# Fitting a nanobody to the helical face of a DUF5340 protein

The surface this nanobody covers is mostly helix, a mix of greasy and polar side chains with a loop at one edge. It belongs to a DUF5340 domain-containing protein from Acaryochloridaceae, and the sequence here may be just one domain of it.

Target: MGIVPLPSHVHYKVLLQILERQTLPSLNPMSGEYAQAQQVVVSLRKALAHQKNLEDQCHRLERRVEHRWFLNDAPTPEQPN

Starting nanobody: QVQLQESGGGLVQAGGSLRLSCAASGRTDSLNVMGWFRQAPGKEREFVAAVWWANGNTYNADSVKGRFTISRDNAKNTVSLQMNSLKPEDTAVYYCAASKDGSPREEAADYWGQGTQVTVSS

Backbone model:
């Protein structure tokens, strides 16, 4: 198998949404805590950008990327119903 | 290194508007927050407004809230300050500043511009 498993982009988006919509508004913009939270936002955006670059490299090498939601992503053996 | 260059200062009537710009050049990929400070004659330099690079969040000092708007343009290396409803007490030298950490405080600034004069007449 030539599959390259990577985290889902949605995982990055959820973390950024929590930070931007909940964490940052709870902090004083002049505080050290706010400055640190903004650094976390920067780091997550850079990590996602690097992952997208890795995905592009994989595609150029004709390797399939598979986005994973869970560490143990096994097929469901039976259908419900 | 990073260089900051302000532009757009000048003389304006009270009630008028002025737009300042600050262009960042050099190794700007490490910048986190940019903003404006001002210093009136005989006074300490004071915070005016800031914008965070990663998400565009802004914060204004109470004295300019509702009158000044900080923004960054599409290039991400230029920050602007739109100043409306100007008052004589807004007369000052305006300095662009930038920080590599996320703090907009004066003591956290890593880079400073040379300043641009804004004069608001009656």
């Amino acid at each position: 198998m030539g599959i390259v498993p990577l985290p889902s982009h949605v995982h990055y988006k959820v973390l950024l949404q929590i930070l931007e919509r909940q964490t940052l508004p709870s902090l004083n913009p002049m505080s050290g805590e706010y400055a640190q939270a903004q650094q976390v936002v920067v780091s997550l955006r850079k990590a996602l950008a690097h992952q997208k670059n890795l995905e592009d490299q994989c595609h150029r090498l004709e390797r399939r990327v598979e986005h994973r939601w869970f560490l143990n992503d096994a097929p469901t053996p039976e259908q419900p119903n | 290194q990073v260089q900051l260059q302000e532009s757009g200062g000048g003389l304006v009537q009270a009630g008028g508007s002025l737009r300042l710009s600050c262009a960042a050049s050099g190794r700007t990929d490490s910048l986190n927050v940019m903003g404006w400070f001002r210093q009136a004659p005989g006074k300490e330099r004071e915070f005016v407004a800031a914008v965070w690079w990663a998400n565009g969040n802004t914060y204004n000092a109470d004295s300019v809230k509702g009158r000044f708007t900080i923004s960054r343009d599409n290039a991400k290396n230029t920050v602007s300050l739109q100043m409306n409803s100007l008052k004589p007490e807004d007369t000052a030298v305006y300095y662009c500043a930038a920080s590599k950490d996320g703090s907009p405080r004066e003591e956290a600034a890593d880079y400073w511009g040379q300043g641009t004069q804004v004069t608001v007449s009656s």

Every structure and every change in binding described here is a computer model's prediction, not a measurement. Residues are numbered sequentially along each chain, without an antibody numbering scheme.

All mutations are in the nanobody. Each round applies a pair of them to the running best, which at first is the starting design.

## Round 1: G102Q and S103G

With G102Q and S103G, the model rates binding much less likely. Both CDR3 residues originally graze the target's A35, and G102 also brushes its Q39. The variant cannot be placed reliably, so its contacts are unknown. Glutamine may need more room than this spot offers, while the new glycine could loosen the loop.

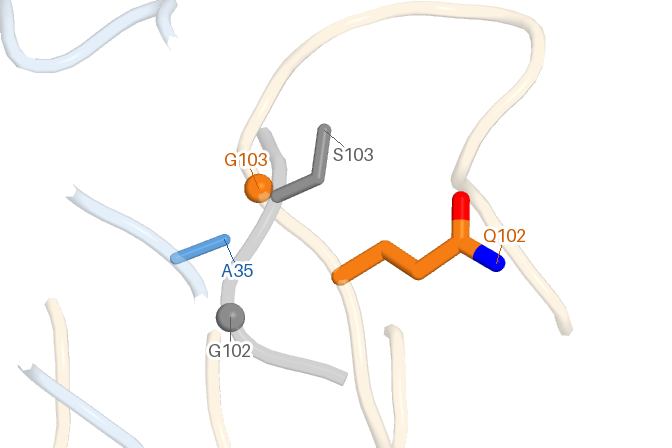
G102Q and S103G laid onto the earlier pose near target A35, with old side chains gray, new ones orange and target residues blue. Dashes in these pictures mark polar contacts in a single prediction; a bond that most other predictions lack is treated as absent in the text.

## Round 2: W52K and N57M

Binding is also far less likely, by the model, after W52K and N57M in CDR2. W52 rests against the target's P29, Y34 and Q38, and N57 hydrogen bonds to that same tyrosine. No dependable pose emerges. Giving up a broad aromatic ring and a polar amide together plausibly removes too much support.

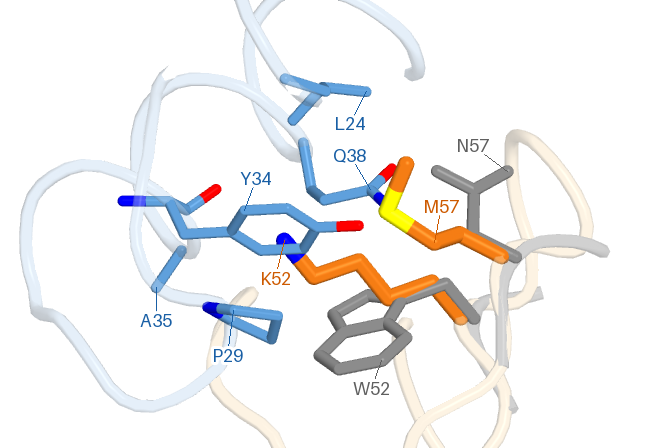
W52K and N57M laid onto the earlier pose, with target L24, P29, Y34, A35 and Q38.

## Round 3: N57L and G102D

N57L with G102D sharply lowers the predicted chance of binding, and the pose is again uncertain. Leucine's side chain cannot make N57's hydrogen bond to target Y34. Aspartate adds bulk and charge where G102 lay beside target A35 and Q39. Either could be responsible.

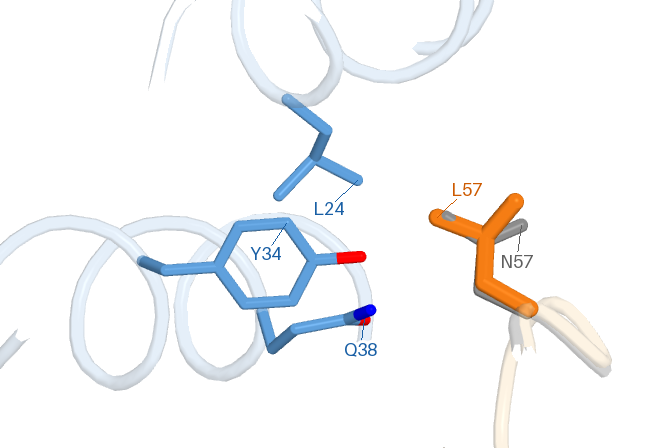
N57L laid onto the earlier pose, near target L24, Y34 and Q38.

## Round 4: N32D and N57S

The model finds the N32D and N57S variant less likely to bind. N32, in CDR1, hydrogen bonds to target Q39, as N57 does to target Y34. Aspartate lacks asparagine's side-chain hydrogen bond donor, and serine has a shorter reach. Both bonds may suffer, though the pose is too uncertain to tell.

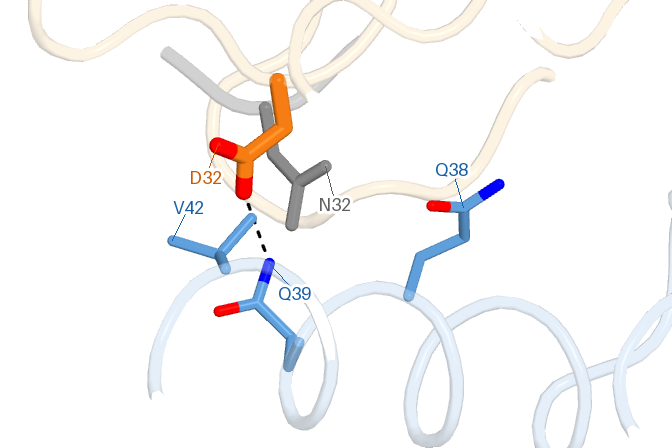
N32D beside target Q38, Q39 and V42.

## Round 5: N32W and S103G

Pairing N32W with S103G makes predicted binding much less likely. A large ring replaces the amide that bonded to target Q39, and the serine near target A35 loses its side chain. With no trustworthy pose, crowding against the helix is only a guess. The starting design remains the running best.

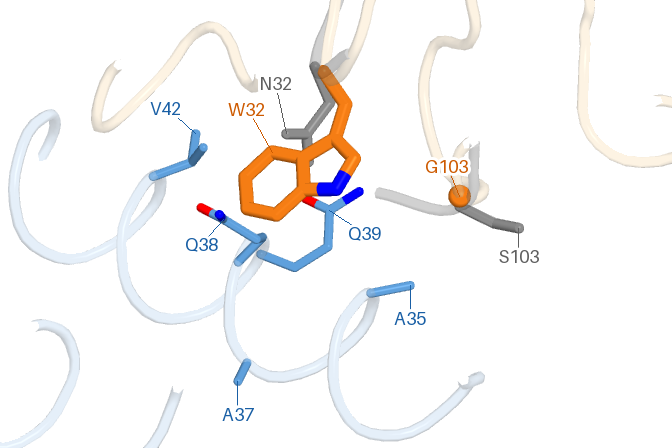
N32W and S103G laid onto the earlier pose, with target A35, A37, Q38, Q39 and V42.

## Round 6: G102T and P104L

G102T and P104L leave the nanobody far less likely to bind in the model, which cannot settle on a pose. P104 had leaned on the target's M30, while G102 skimmed its A35 and Q39. Glycine permits unusual backbone angles and proline restricts them, so replacing both may reshape CDR3.

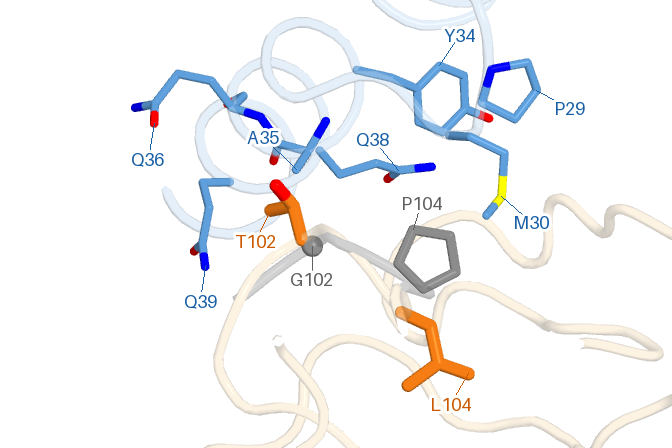
G102T and P104L laid onto the earlier pose, with target residues including M30, A35 and Q39.

## Round 7: N32V and N55L

With N32V and N55L, the model rates binding more likely. Position 32 trades its hydrogen bond to target Q39 for contact with target V42. In CDR2, position 55 gives up its bond to target Q38 and settles against target E20 and V41. The nanobody's N57 gains a bond to that glutamine, while its framework residue F47 loses contact with target M30.

Covering the target's valines with hydrophobic side chains probably pays, especially since its Q38 still has a partner. The mutations share the credit, and this becomes the running best.

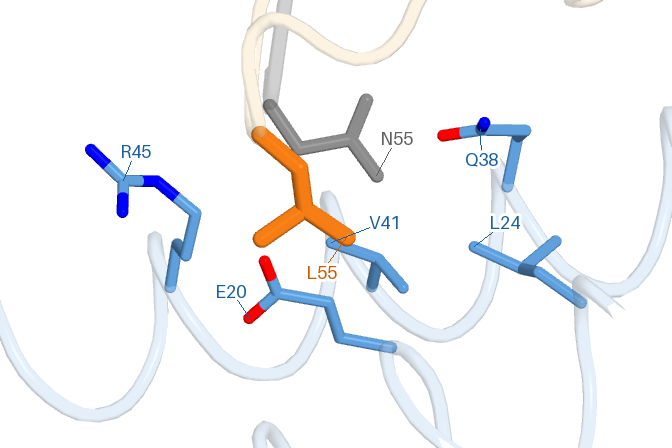
N55L among target E20, L24, Q38, V41 and R45.

## Round 8: V32F and D101N

The predicted likelihood of binding drops steeply with V32F and D101N. V32 had fitted against target V42, and D101 in CDR3 had bonded to target Q39 through its backbone. The variant has no reliable pose. Asparagine keeps the same backbone atoms, which casts suspicion on the bulky phenylalanine without isolating it.

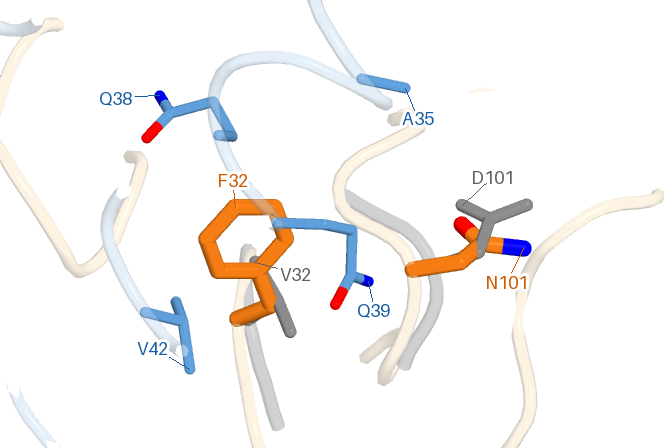
V32F and D101N near target A35, Q38, Q39 and V42.

## Round 9: A54V and D101S

A54V and D101S produce a design more likely to bind, by the model. In CDR2, A54 only grazed the target's V41, V42 and R45, whereas valine nestles against them. Its extra methyl groups seem to fill spare room on the helix. S101 keeps the backbone bond to target Q39, so that bond does not require aspartate. Both mutations join the running best.

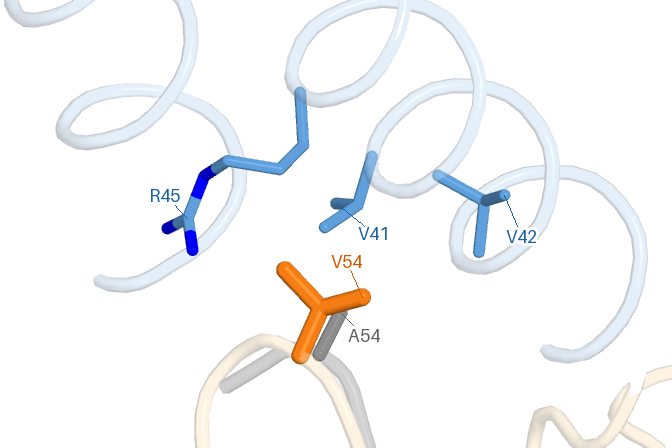
A54V against target V41, V42 and R45.

## Round 10: M34S and R105K

The model's chance of binding rises with M34S and R105K. The nanobody's position 34, in CDR1, has no lasting target contact before or after. In CDR3, K105 lies against target M30 just as arginine did, keeping a long, positively charged side chain there. The contacts don't explain the gain, but both mutations are carried forward.

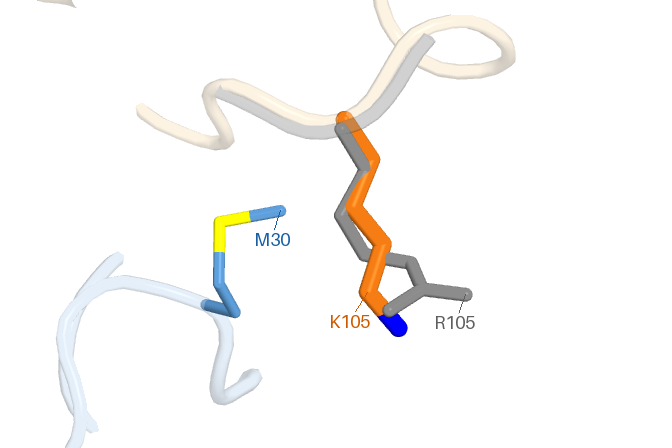
R105K next to target M30.

## Round 11: N57Q and A109V

After N57Q and A109V, the nanobody is about as likely to bind as before, by the model. The longer glutamine keeps the hydrogen bond to target Q38 but loses the one to target Y34, suggesting the latter is dispensable here. Position 109 in CDR3 makes no steady target contact either way. Neither mutation is kept.

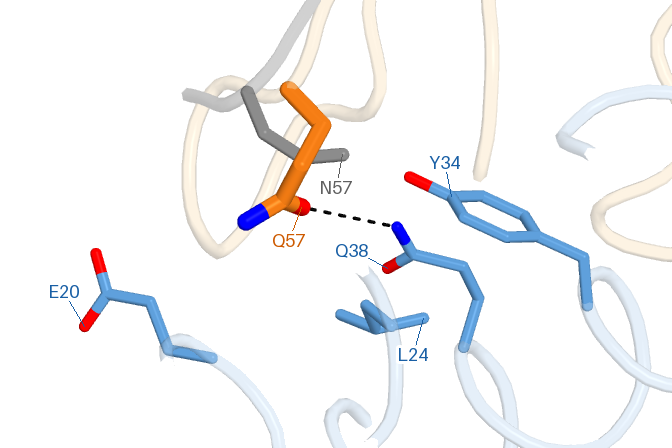
N57Q near target E20, L24, Y34 and Q38.

## Round 12: W52F and L55W

W52F with L55W is much less likely to bind, according to the model. The ring that lay against target Y34 and Q38 shrinks, while the side chain against target E20 and V41 grows. No convincing pose results. Both positions stay hydrophobic, so size and shape probably matter as well.

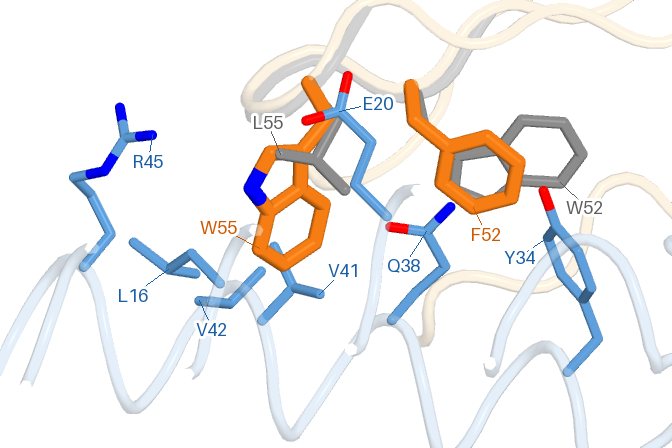
W52F and L55W laid onto the earlier pose, with target residues including E20, Y34, Q38 and V41.

## Round 13: L55G and Y59I

Predicted binding becomes far less likely with L55G and Y59I. Glycine loses leucine's contact with target V41 and hardly reaches target E20. Further along CDR2, isoleucine still meets target P29 but misses target M30, which tyrosine also covered. The nanobody's N57 loses its bond to target Q38 too. The smaller residues appear to thin the interface on both helix and loop.

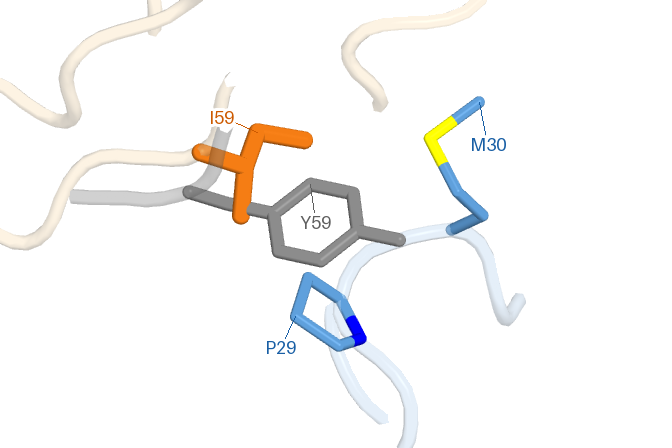
Y59I beside target P29 and M30.

## Round 14: V54A and E107S

The model judges binding less likely with V54A and E107S. Alanine goes back to skimming the target's V41, V42 and R45, while position 107 in CDR3 has no steady target contact in either form. This mirrors round 9 and supports valine at 54, although a second mutation is involved both times.

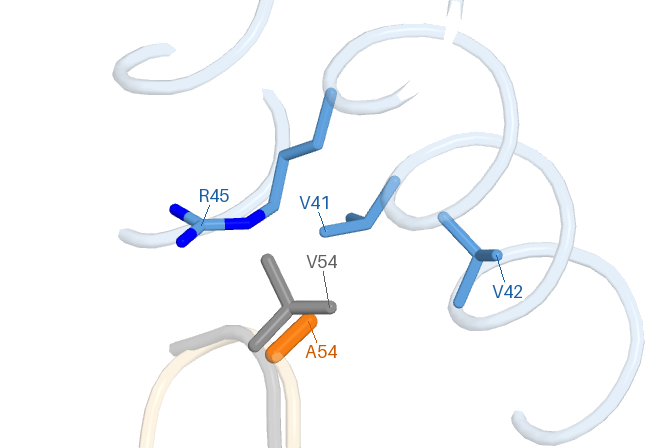
V54A facing target V41, V42 and R45.

## Round 15: G102P and S103P

G102P and S103P bring a large fall in the modelled likelihood of binding. The original residues lightly touch target A35, with G102 also near target Q39, and the variant's placement is unresolved. Consecutive prolines may force CDR3 out of the shape that presents its neighboring backbone to the helix.

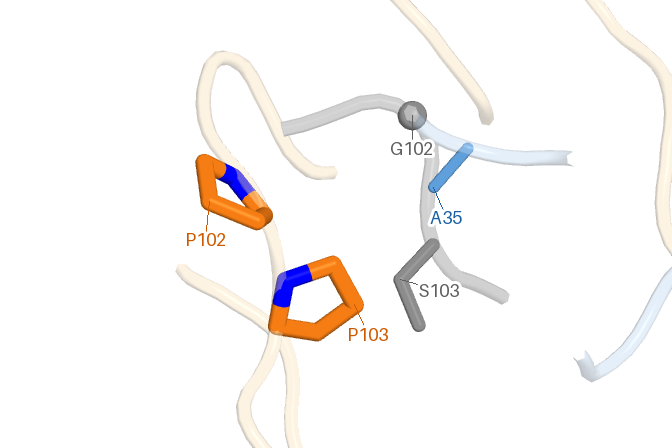
G102P and S103P laid onto the earlier pose near target A35.

## Round 16: L55V and N57M

With L55V and N57M, the model considers binding much less likely. V55 still contacts target E20 and V41 and adds target L24. M57 lies against target L24 and P25, but asparagine's hydrogen bonds to target Y34 and Q38 are gone. The nanobody's V54 also slips off target V41. The new hydrophobic contacts apparently cannot repay those losses, and the running best stands.

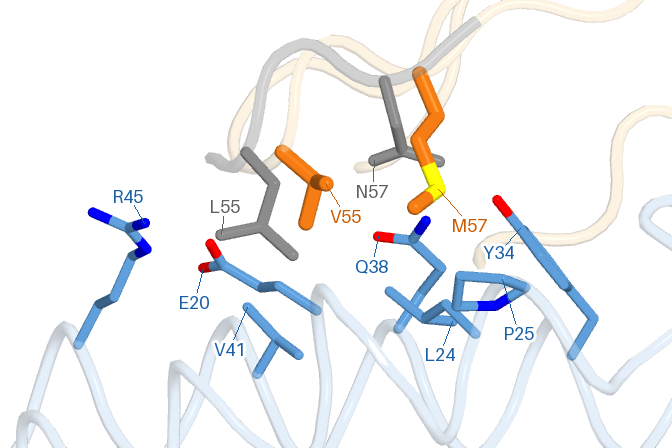
L55V and N57M among target E20, L24, P25, Y34, Q38, V41 and R45.

## What this target wants

The best design overall comes from round 10 and carries N32V, M34S, A54V, N55L, D101S and R105K. By the model, it is far more likely to bind than the start, and its interface is confidently predicted.

Final nanobody: QVQLQESGGGLVQAGGSLRLSCAASGRTDSLVVSGWFRQAPGKEREFVAAVWWVLGNTYNADSVKGRFTISRDNAKNTVSLQMNSLKPEDTAVYYCAASKSGSPKEEAADYWGQGTQVTVSS

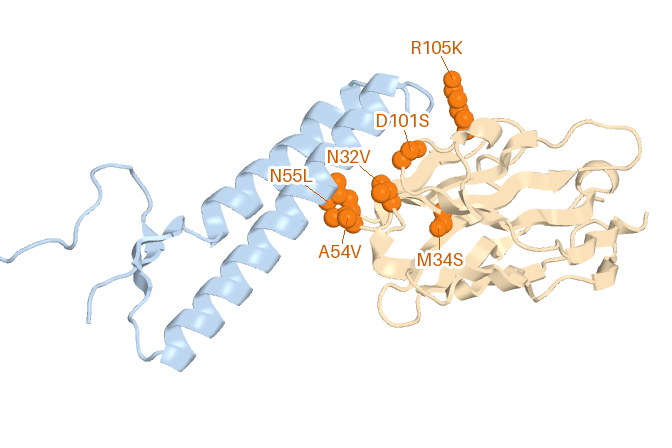
The final complex, with the target pale blue, the nanobody pale orange and side chains that differ from the start as orange spheres.

The predictions favor moderately sized hydrophobic side chains over the target's helical valines. The nanobody's V32 meets V42, its V54 meets V41, V42 and R45, and its L55 meets E20 and V41. Beside these, they favor an amide at nanobody position 57 that can bond to target Q38.

Aromatic rings serve where the nanobody already has them, with W52 against target Y34 and Q38, and Y59 against target P29 and M30. In CDR3, the backbone at 100 and 101 bonds to target Q39, while proline at 104 and lysine at 105 cover target M30.

The predictions argue against large rings at nanobody positions 32 and 55, glycine at 55, hydrophobic residues at 57, and replacing W52, Y59 or the G102, S103 and P104 stretch. Since mutations always came in pairs, these are patterns, and none is a verdict on a single residue.